# A minibinder for zebrafish fatty acid binding protein 1-B.1

An arginine stands out in the binding site of fatty acid binding protein 1-B.1 from Danio rerio, a positive charge among the many nonpolar side chains of a lipid carrier. The site is formed by strands, their connecting loops and a helical cap, and the binder is a 63-residue protein with three helices.

Target sequence: MSFTGKYQLESQEGFVEFMKAVGLPDDMIEKGKDIKSVSEIEENGNQFKVTVTTGSKVLTNSFTIGQEADIETLTGERVKTIVNREGNKLKVVLNRITSITELVDANTLVNTLTLGGLVYKRISKRVA

Starting binder sequence: DEDDERRRLRRIARRIVKLLRAFSIPDAYLRIMDESEDEEEGRRKLRELMERQVEALVRILAQ

Folding the sequences together gives this model.
């Protein structure tokens, strides 16, 4: 299956507990729990371009599987990381956070963040 | 020694916070930028939020 497509966030689980542990203030957690983002993924071989649109803000990152990439944050800061692929899963691990992005079927993209015993899960549906 | 360890934990925590903001951070960060009156105000609010997150992660990592 190809990751290429446009996905809209449908639901999320564990957002509040995860973000409290990470240190987000309660007012930001309340504002963020209902926001729906759109993700566009372009996959070409091992090269990926991921664009996330939330309201008027757009963040685009490109990376090659297995190669160190500079991933840009919302403030223009960069993080060096490696995205690995295991079948229909994209996996990033940095210290104690694991991020797994998986196509669980042709139309469903699931992103799971783990920090210790806390799990934050995002479920997005293909819209194009 | 304790100060050195805390500085090391802050460096690790800052990288973790940046990764959260880049890959799977909830839209609250983008909401801050959308709601700020100008770019400098938005960047200041994000820096403050990041530092609170760094300190929370340092406490977790120090356990």
């Amino acid at each position: 299956m190809s990751f290429t497509g446009k996905y809209q966030l449908e639901s999320q689980e564990g957002f509040v507990e995860f973000m409290k542990a990470v240190g987000l203030p309660d007012d930001m957690i309340e504002k963020g729990k209902d926001i729906k983002s759109v993700s566009e993924i372009e996959e070409n071989g091992n090269q990926f371009k991921v664009t996330v649109t939330t309201g008027s803000k757009v963040l685009t990152n490109s990376f090659t599987i297995g190669q160190e990439a500079d991933i840009e944050t919302l403030t223009g800061e960069r993080v060096k990381t490696i995205v690995n692929r295991e079948g229909n899963k994209l996996k990033v691990v940095l210290n104690r956070i694991t991020s797994i992005t998986e196509l669980v079927d042709a139309n469903t993209l699931v992103n799971t963040l783990t920090l210790g015993g806390l799990v934050y899960k995002r479920i997005s549906k293909r819209v194009a | 020694d304790e100060d050195d360890e805390r500085r090391r934990l802050r460096r690790i925590a800052r990288r973790i916070v940046k990764l959260l903001r880049a890959f799977s951070i909830p839209d609250a960060y983008l909401r801050i930028m959308d709601e700020s009156e100008d770019e400098e105000e938005g960047r200041r609010k994000l820096r403050e939020l990041m530092e609170r997150q760094v300190e929370a992660l340092v406490r977790i990592l120090a356990q």

All structures and binding outcomes here are predictions, with no experiments behind them. Each variant is built on the best design so far, called the reference, and compared with it. Target residues are always labelled as such, and all others belong to the binder.

## The helical faces of the binder

The binder with I16->K, S24->R, D27->S and R52->Y is predicted to be a far weaker hit than the reference. In the starting design, I16 and S24 on helix 1 lie against target I97 and L113 respectively, and S24 hydrogen bonds to target N111. D27 on helix 2 meets target I35, while R52 on helix 3 only grazes the target. The variant has no reliable pose. Two new positive charges in largely nonpolar surroundings may be responsible, but the four substitutions cannot be separated.

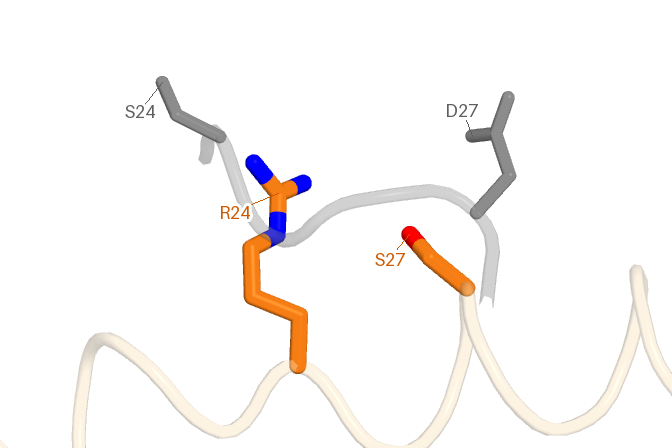
D27->S and S24->R, with the old binder laid onto the new pose, old side chains in gray and new ones in orange; target residues, blue in close-ups, are too distant to be drawn. In every panel, a dashed line is a polar contact in that particular model; a bond that most other predictions lack is treated as absent in the text.

L57->F renders the binder neither more nor less potent in the prediction. On helix 3, the leucine hardly reaches target L115, whereas the larger ring rests on target V22 and L115. Elsewhere, R43 and L46 lose their contacts with target T75, which may offset the added packing. L57 stays.

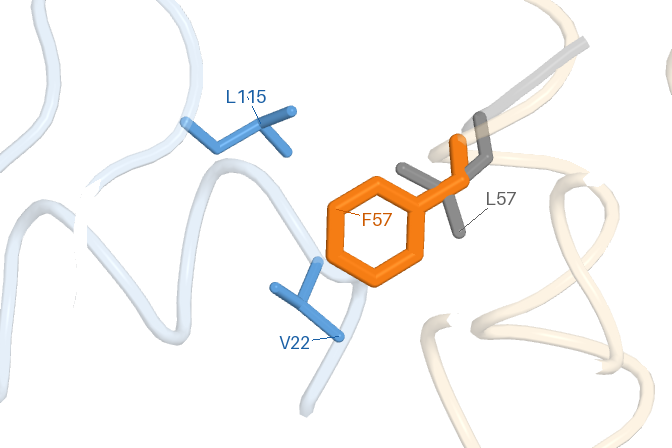
L57->F with target V22 and L115.

The expected effect of Y29->I and R43->N on affinity is strongly detrimental. Both original residues hold the same target loop: Y29 on helix 2 leans on target L74, and R43 on helix 3 hydrogen bonds to the backbone of target T75. The shorter replacements may fail to reach it, although the model cannot place this variant well enough to tell.

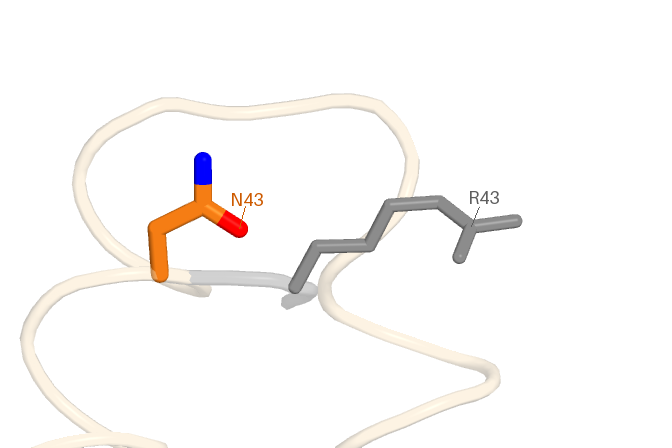
R43->N, with the old binder laid onto the new pose and no target residue near enough to draw.

Relative to the reference, the variant with S24->E and P26->D is predicted to bind worse. It replaces the serine that bonds to target N111 and the helix 2 proline that lies on target F15 and M19. Its pose is uncertain. Carboxylates are costly to strip of water, and burying two plausibly outweighs any attraction to the site's arginine, target R122.

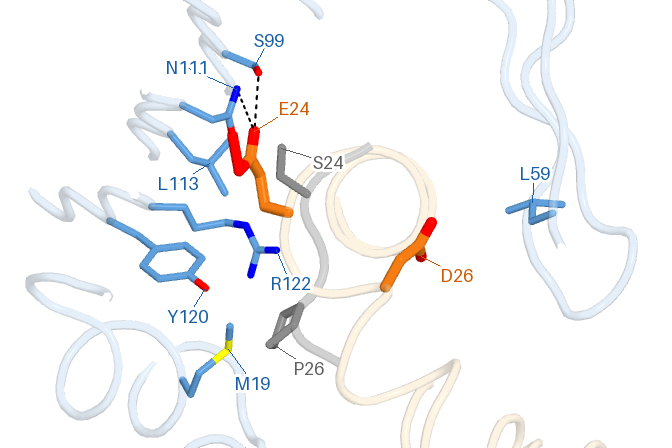
S24->E and P26->D with target M19, L59, N111, L113, Y120 and R122.

Introduced into the reference, M50->N produces a large loss in predicted binding. M50 on helix 3 only brushes target E77, so its contacts do not explain why no dependable pose remains. The methionine may support the binder's own fold, a role for which a short, polar asparagine is poorly suited.

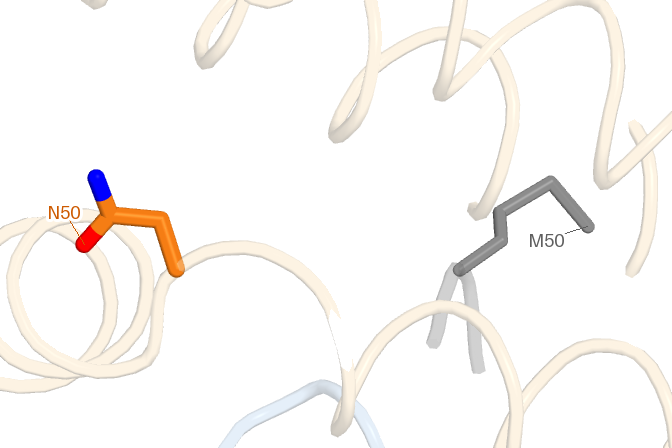
M50->N, with the old binder laid onto the new pose and no target residue within drawing range.

Due to M33->F, the modelled interaction is severely undermined. M33 on helix 2 lies along target K57, and with phenylalanine the binder has no convincing placement. A flexible chain may fit this spot where a rigid ring cannot. The starting design remains the reference.

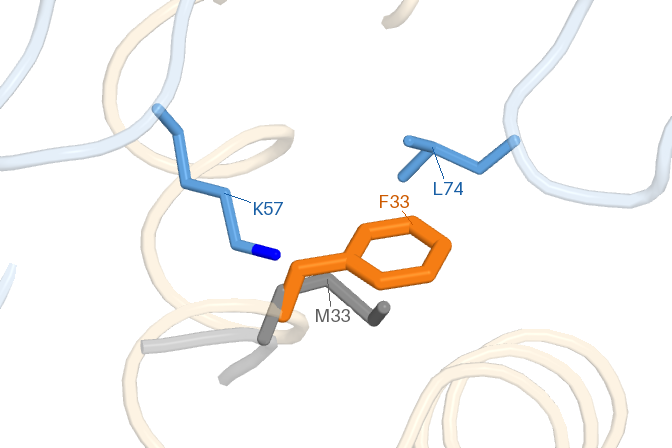
M33->F with target K57 and L74.

The binder with R21->N and Q53->I is a weaker predicted hit than the reference. R21 on helix 1 touches target T73, hydrogen bonds to target T75 and forms a salt bridge with target E77. Q53 on helix 3 lies against target V22, G23 and L24. Asparagine lacks the arginine's reach and charge, and isoleucine lacks the glutamine's polar tip. With no trustworthy pose, the loss cannot be assigned to either.

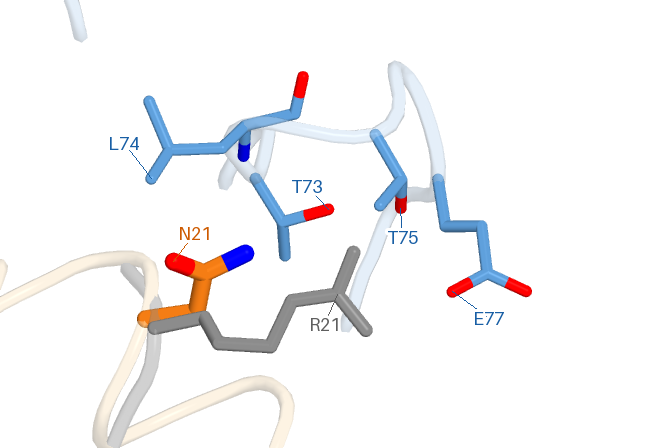
R21->N with target T73, L74, T75 and E77.

## The turn between helices 1 and 2

Together, I25->F and R31->M render the binder far more potent in the prediction. I25, in the loop after helix 1, has no lasting target contact, while F25 nestles against target F15, M19, L24 and G32. On helix 2, R31 touches target K31 and I35, and M31 keeps only the first of these. The gain could come from filling nonpolar space, from removing a positive charge beside a target lysine, or from both. The two substitutions enter the reference.

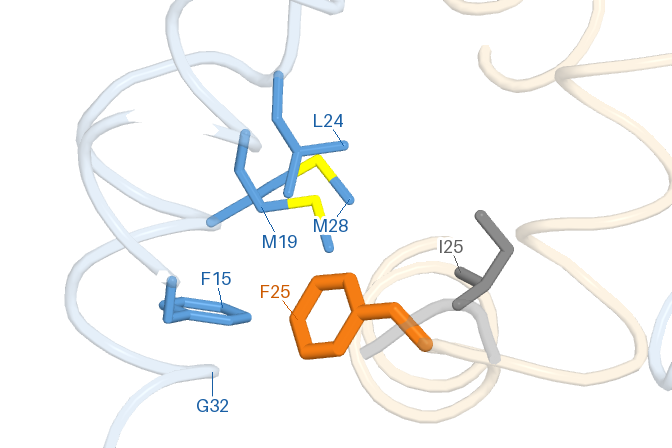
I25->F with target F15, M19, L24, M28 and G32.

No effect on affinity is expected from R15->V, R21->H, F25->A and L57->M combined. On helix 1, V15 keeps target L94 but loses the hydrogen bond to the backbone of target K80, and H21 gives up the salt bridge to target E77. A25 scarcely reaches the target, while M57 adds target L115. Unless gains elsewhere compensate, the ring at position 25 matters less than its contacts suggest. The reference is unchanged.

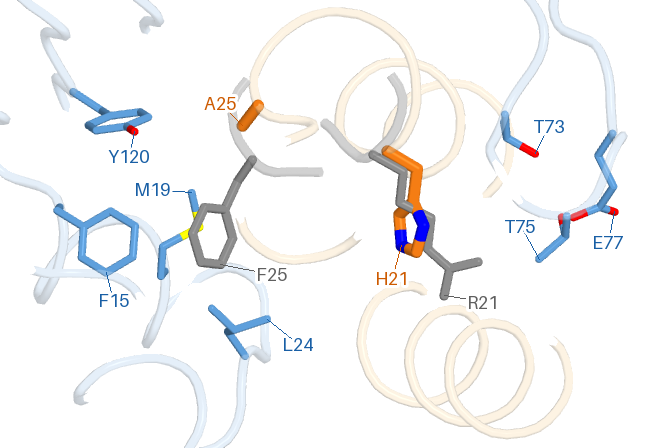
F25->A and R21->H with target F15, M19, L24, T73, T75, E77 and Y120.

Relative to the reference, S24->L is predicted to bind better. In the reference, S24 bonds to target R122 through its backbone, whereas the leucine lies against target I97, S99 and L113. Since this substitution comes alone, it suggests that this patch of the target's strands prefers a nonpolar side chain. That also fits the poor showing of the variants carrying arginine or glutamate here. L24 is carried forward.

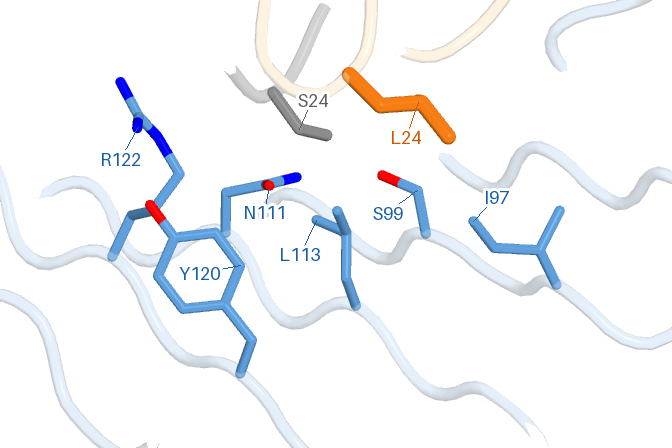
S24->L with target I97, S99, N111, L113, Y120 and R122.

## Along the target's strands and loops

Introduced into the reference, K18->R, L19->I, M33->A and D34->E produce a loss in computed binding. On helix 1, R18 adds target T73 and a hydrogen bond to the backbone of target R78, and I19 keeps the leucine's partners. On helix 2, A33 loses target L74 and T75, while E34 keeps its bonds to target S56 but leaves target K57. Reduced packing at position 33 or a beta-branched residue in helix 1 could account for the result. None of these is kept.

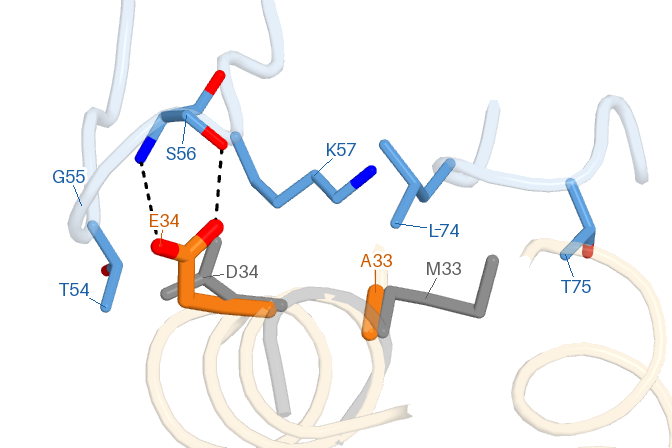
D34->E and M33->A with target T54, G55, S56, K57, L74 and T75.

Due to R15->W, L24->A, M50->N and Q53->Y, the predicted interaction is greatly undermined. The variant removes the leucine's packing, along with side chains that hydrogen bond to the backbone of target K80 and V22, and no credible pose emerges. M50->N is damaging by itself in the starting design and may be enough here, though the others could contribute.

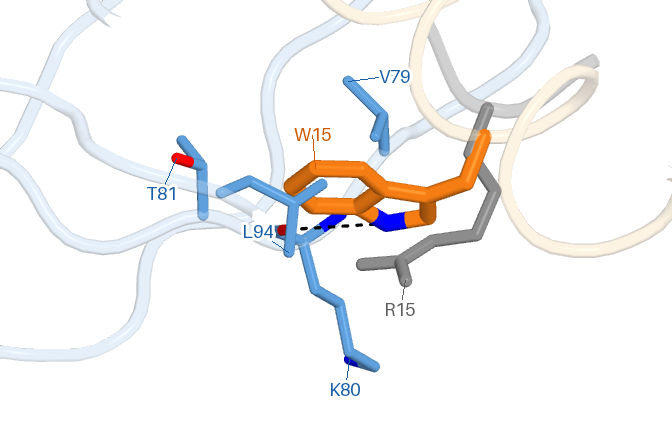
R15->W with target V79, K80, T81 and L94.

The binder with I16->N and F23->L is modelled as a hit comparable to the reference. N16 trades contact with target I97 for packing against target L94 and a hydrogen bond to target N95. Further along helix 1, L23 retains target F63 and I71 but falls short of target V83 and V92, which the ring reaches. A polar gain may balance a nonpolar loss, or both may be minor. The reference stays as it is.

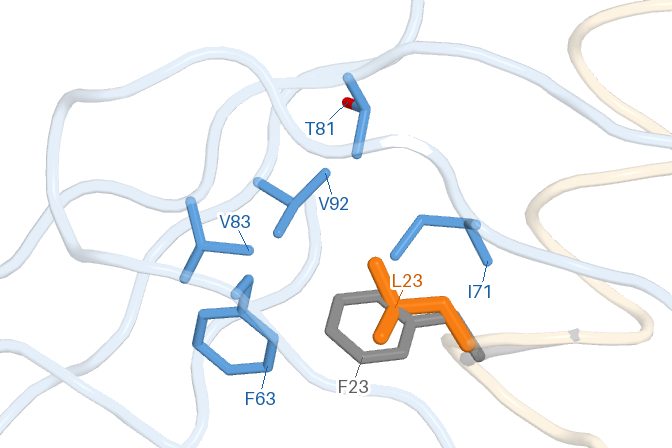
F23->L with target F63, I71, T81, V83 and V92.

I12->Y, A22->Q, M31->L and I60->Q are expected to render the binder less potent. On helix 1, Y12 gains hydrogen bonds to the backbone of target L94 and R96, and Q22 gains them to target N61, E72 and L74. L31 keeps the methionine's partners, while Q60 on helix 3 loses target A21 and a backbone bond to target R96. The new bonds may not repay the cost of burying polar groups and losing packing, and the variant is set aside.

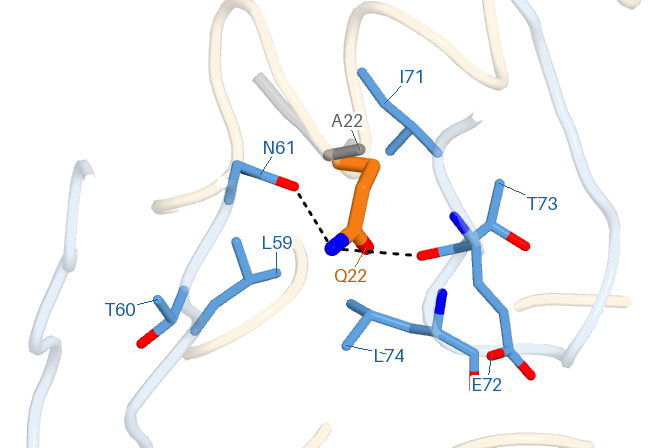
A22->Q with target L59, N61, I71, E72, T73 and L74.

The predicted effect of I16->N, K18->R, R21->Q and A28->I on affinity is beneficial. N16 again hydrogen bonds to target N95. Q21 gives up the salt bridge to target E77, but R18 takes it over and also reaches target T73. On helix 2, where A28 makes only glancing contact, I28 fits against target F15 and I35. This nonpolar packing is an appealing explanation, since N16 and R18 each also appear in a variant that brings no gain, but no substitution is isolated. All four join the reference.

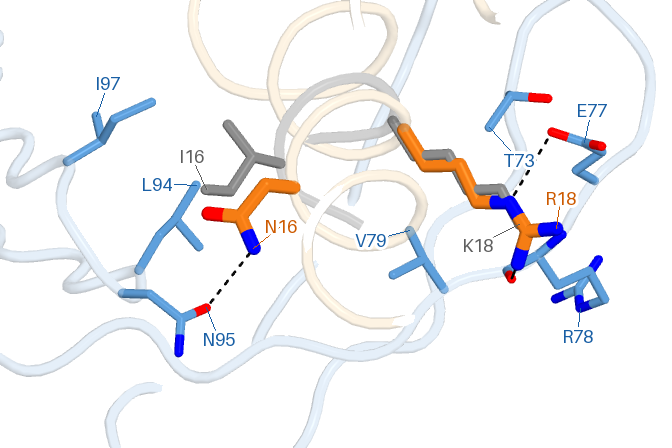
K18->R and I16->N with target T73, E77, V79, L94, N95 and I97.

Relative to the reference, D34->E is predicted to bind about the same. Both acids hydrogen bond to the side chain and backbone of target S56 and lie against target G55 and K57. This loop appears to accept either length, which hints that E34 is not the cause of the loss in the earlier variant containing it. D34 is retained.

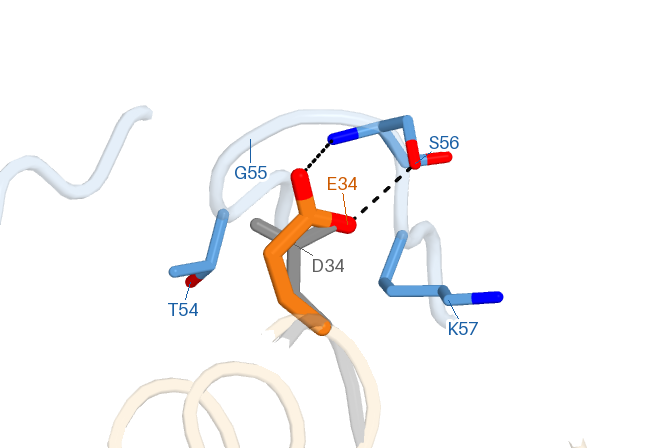
D34->E with target T54, G55, S56 and K57.

Introduced into the reference, R18->A and L19->Y produce a loss in modelled binding. Alanine forfeits the salt bridge to target E77 and most of the contact with target T73 and V79. Y19 keeps target T81 and L94 and exchanges target V79 for target V92, while nearby F23 loses target N61 and T81. Either the missing charge or crowding by the tyrosine could be responsible, and neither substitution is adopted.

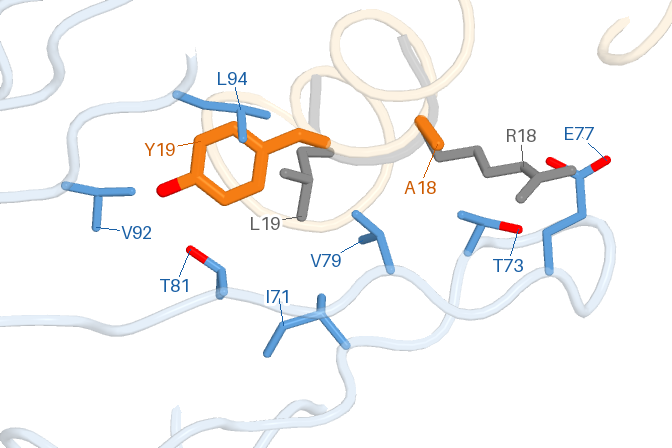
L19->Y and R18->A with target T73, E77, V79, T81, V92 and L94.

## The pocket around target R122

With F25->M, the predicted interaction is essentially undisturbed. In this reference the ring lies against target F18, M19, L113, Y120 and R122, and methionine keeps the first three. As with the variant carrying alanine here, an aromatic side chain seems dispensable. F25 stays.

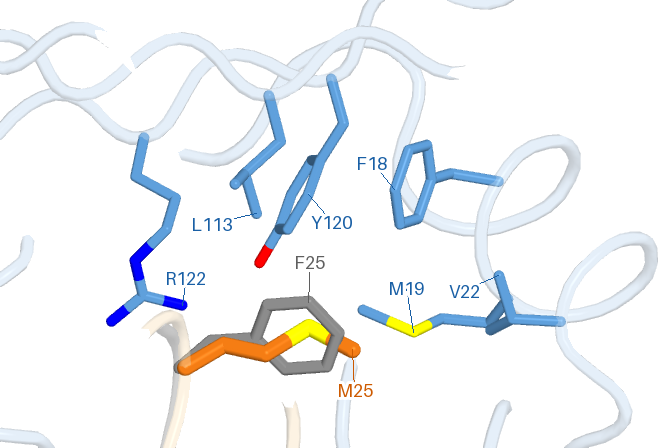
F25->M with target F18, M19, V22, L113, Y120 and R122.

## The whole interface

The best design carries I16->N, K18->R, R21->Q, S24->L, I25->F, A28->I and R31->M. It is predicted to bind far better than the starting design, and its interface is modelled with confidence.

Final binder sequence: DEDDERRRLRRIARRNVRLLQAFLFPDIYLMIMDESEDEEEGRRKLRELMERQVEALVRILAQ

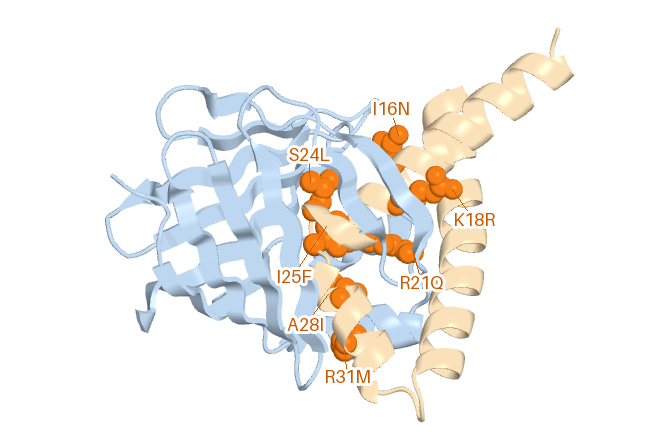
The final complex, with the target in pale blue, the binder in pale orange and the side chains that differ from the start as orange spheres.

The predictions favor nonpolar side chains around the turn between helices 1 and 2. The clearest case is leucine at position 24, against target L113. F23 lies on target F63 and I71, and position 25 takes phenylalanine or methionine about equally well. I28 against target F15 and I35, and an uncharged M31 beside target K31, both belong to improved variants, though neither is tested alone.

Polar contacts complete the favored interface. D27 pairs with target R122, R18 pairs with target E77, N16 bonds to target N95, and either acid at position 34 bonds to target S56. From helix 3, R43, R52 and Q53 hydrogen bond to the target's backbone.

The predictions most directly disfavor phenylalanine at position 33 and asparagine at position 50, preferring methionine at both. Combined variants also argue, less firmly, against a charge at position 24, against replacing L19, and against shortening Y29 and R43 together. Extra contacts or hydrogen bonds do not by themselves ensure better predicted binding.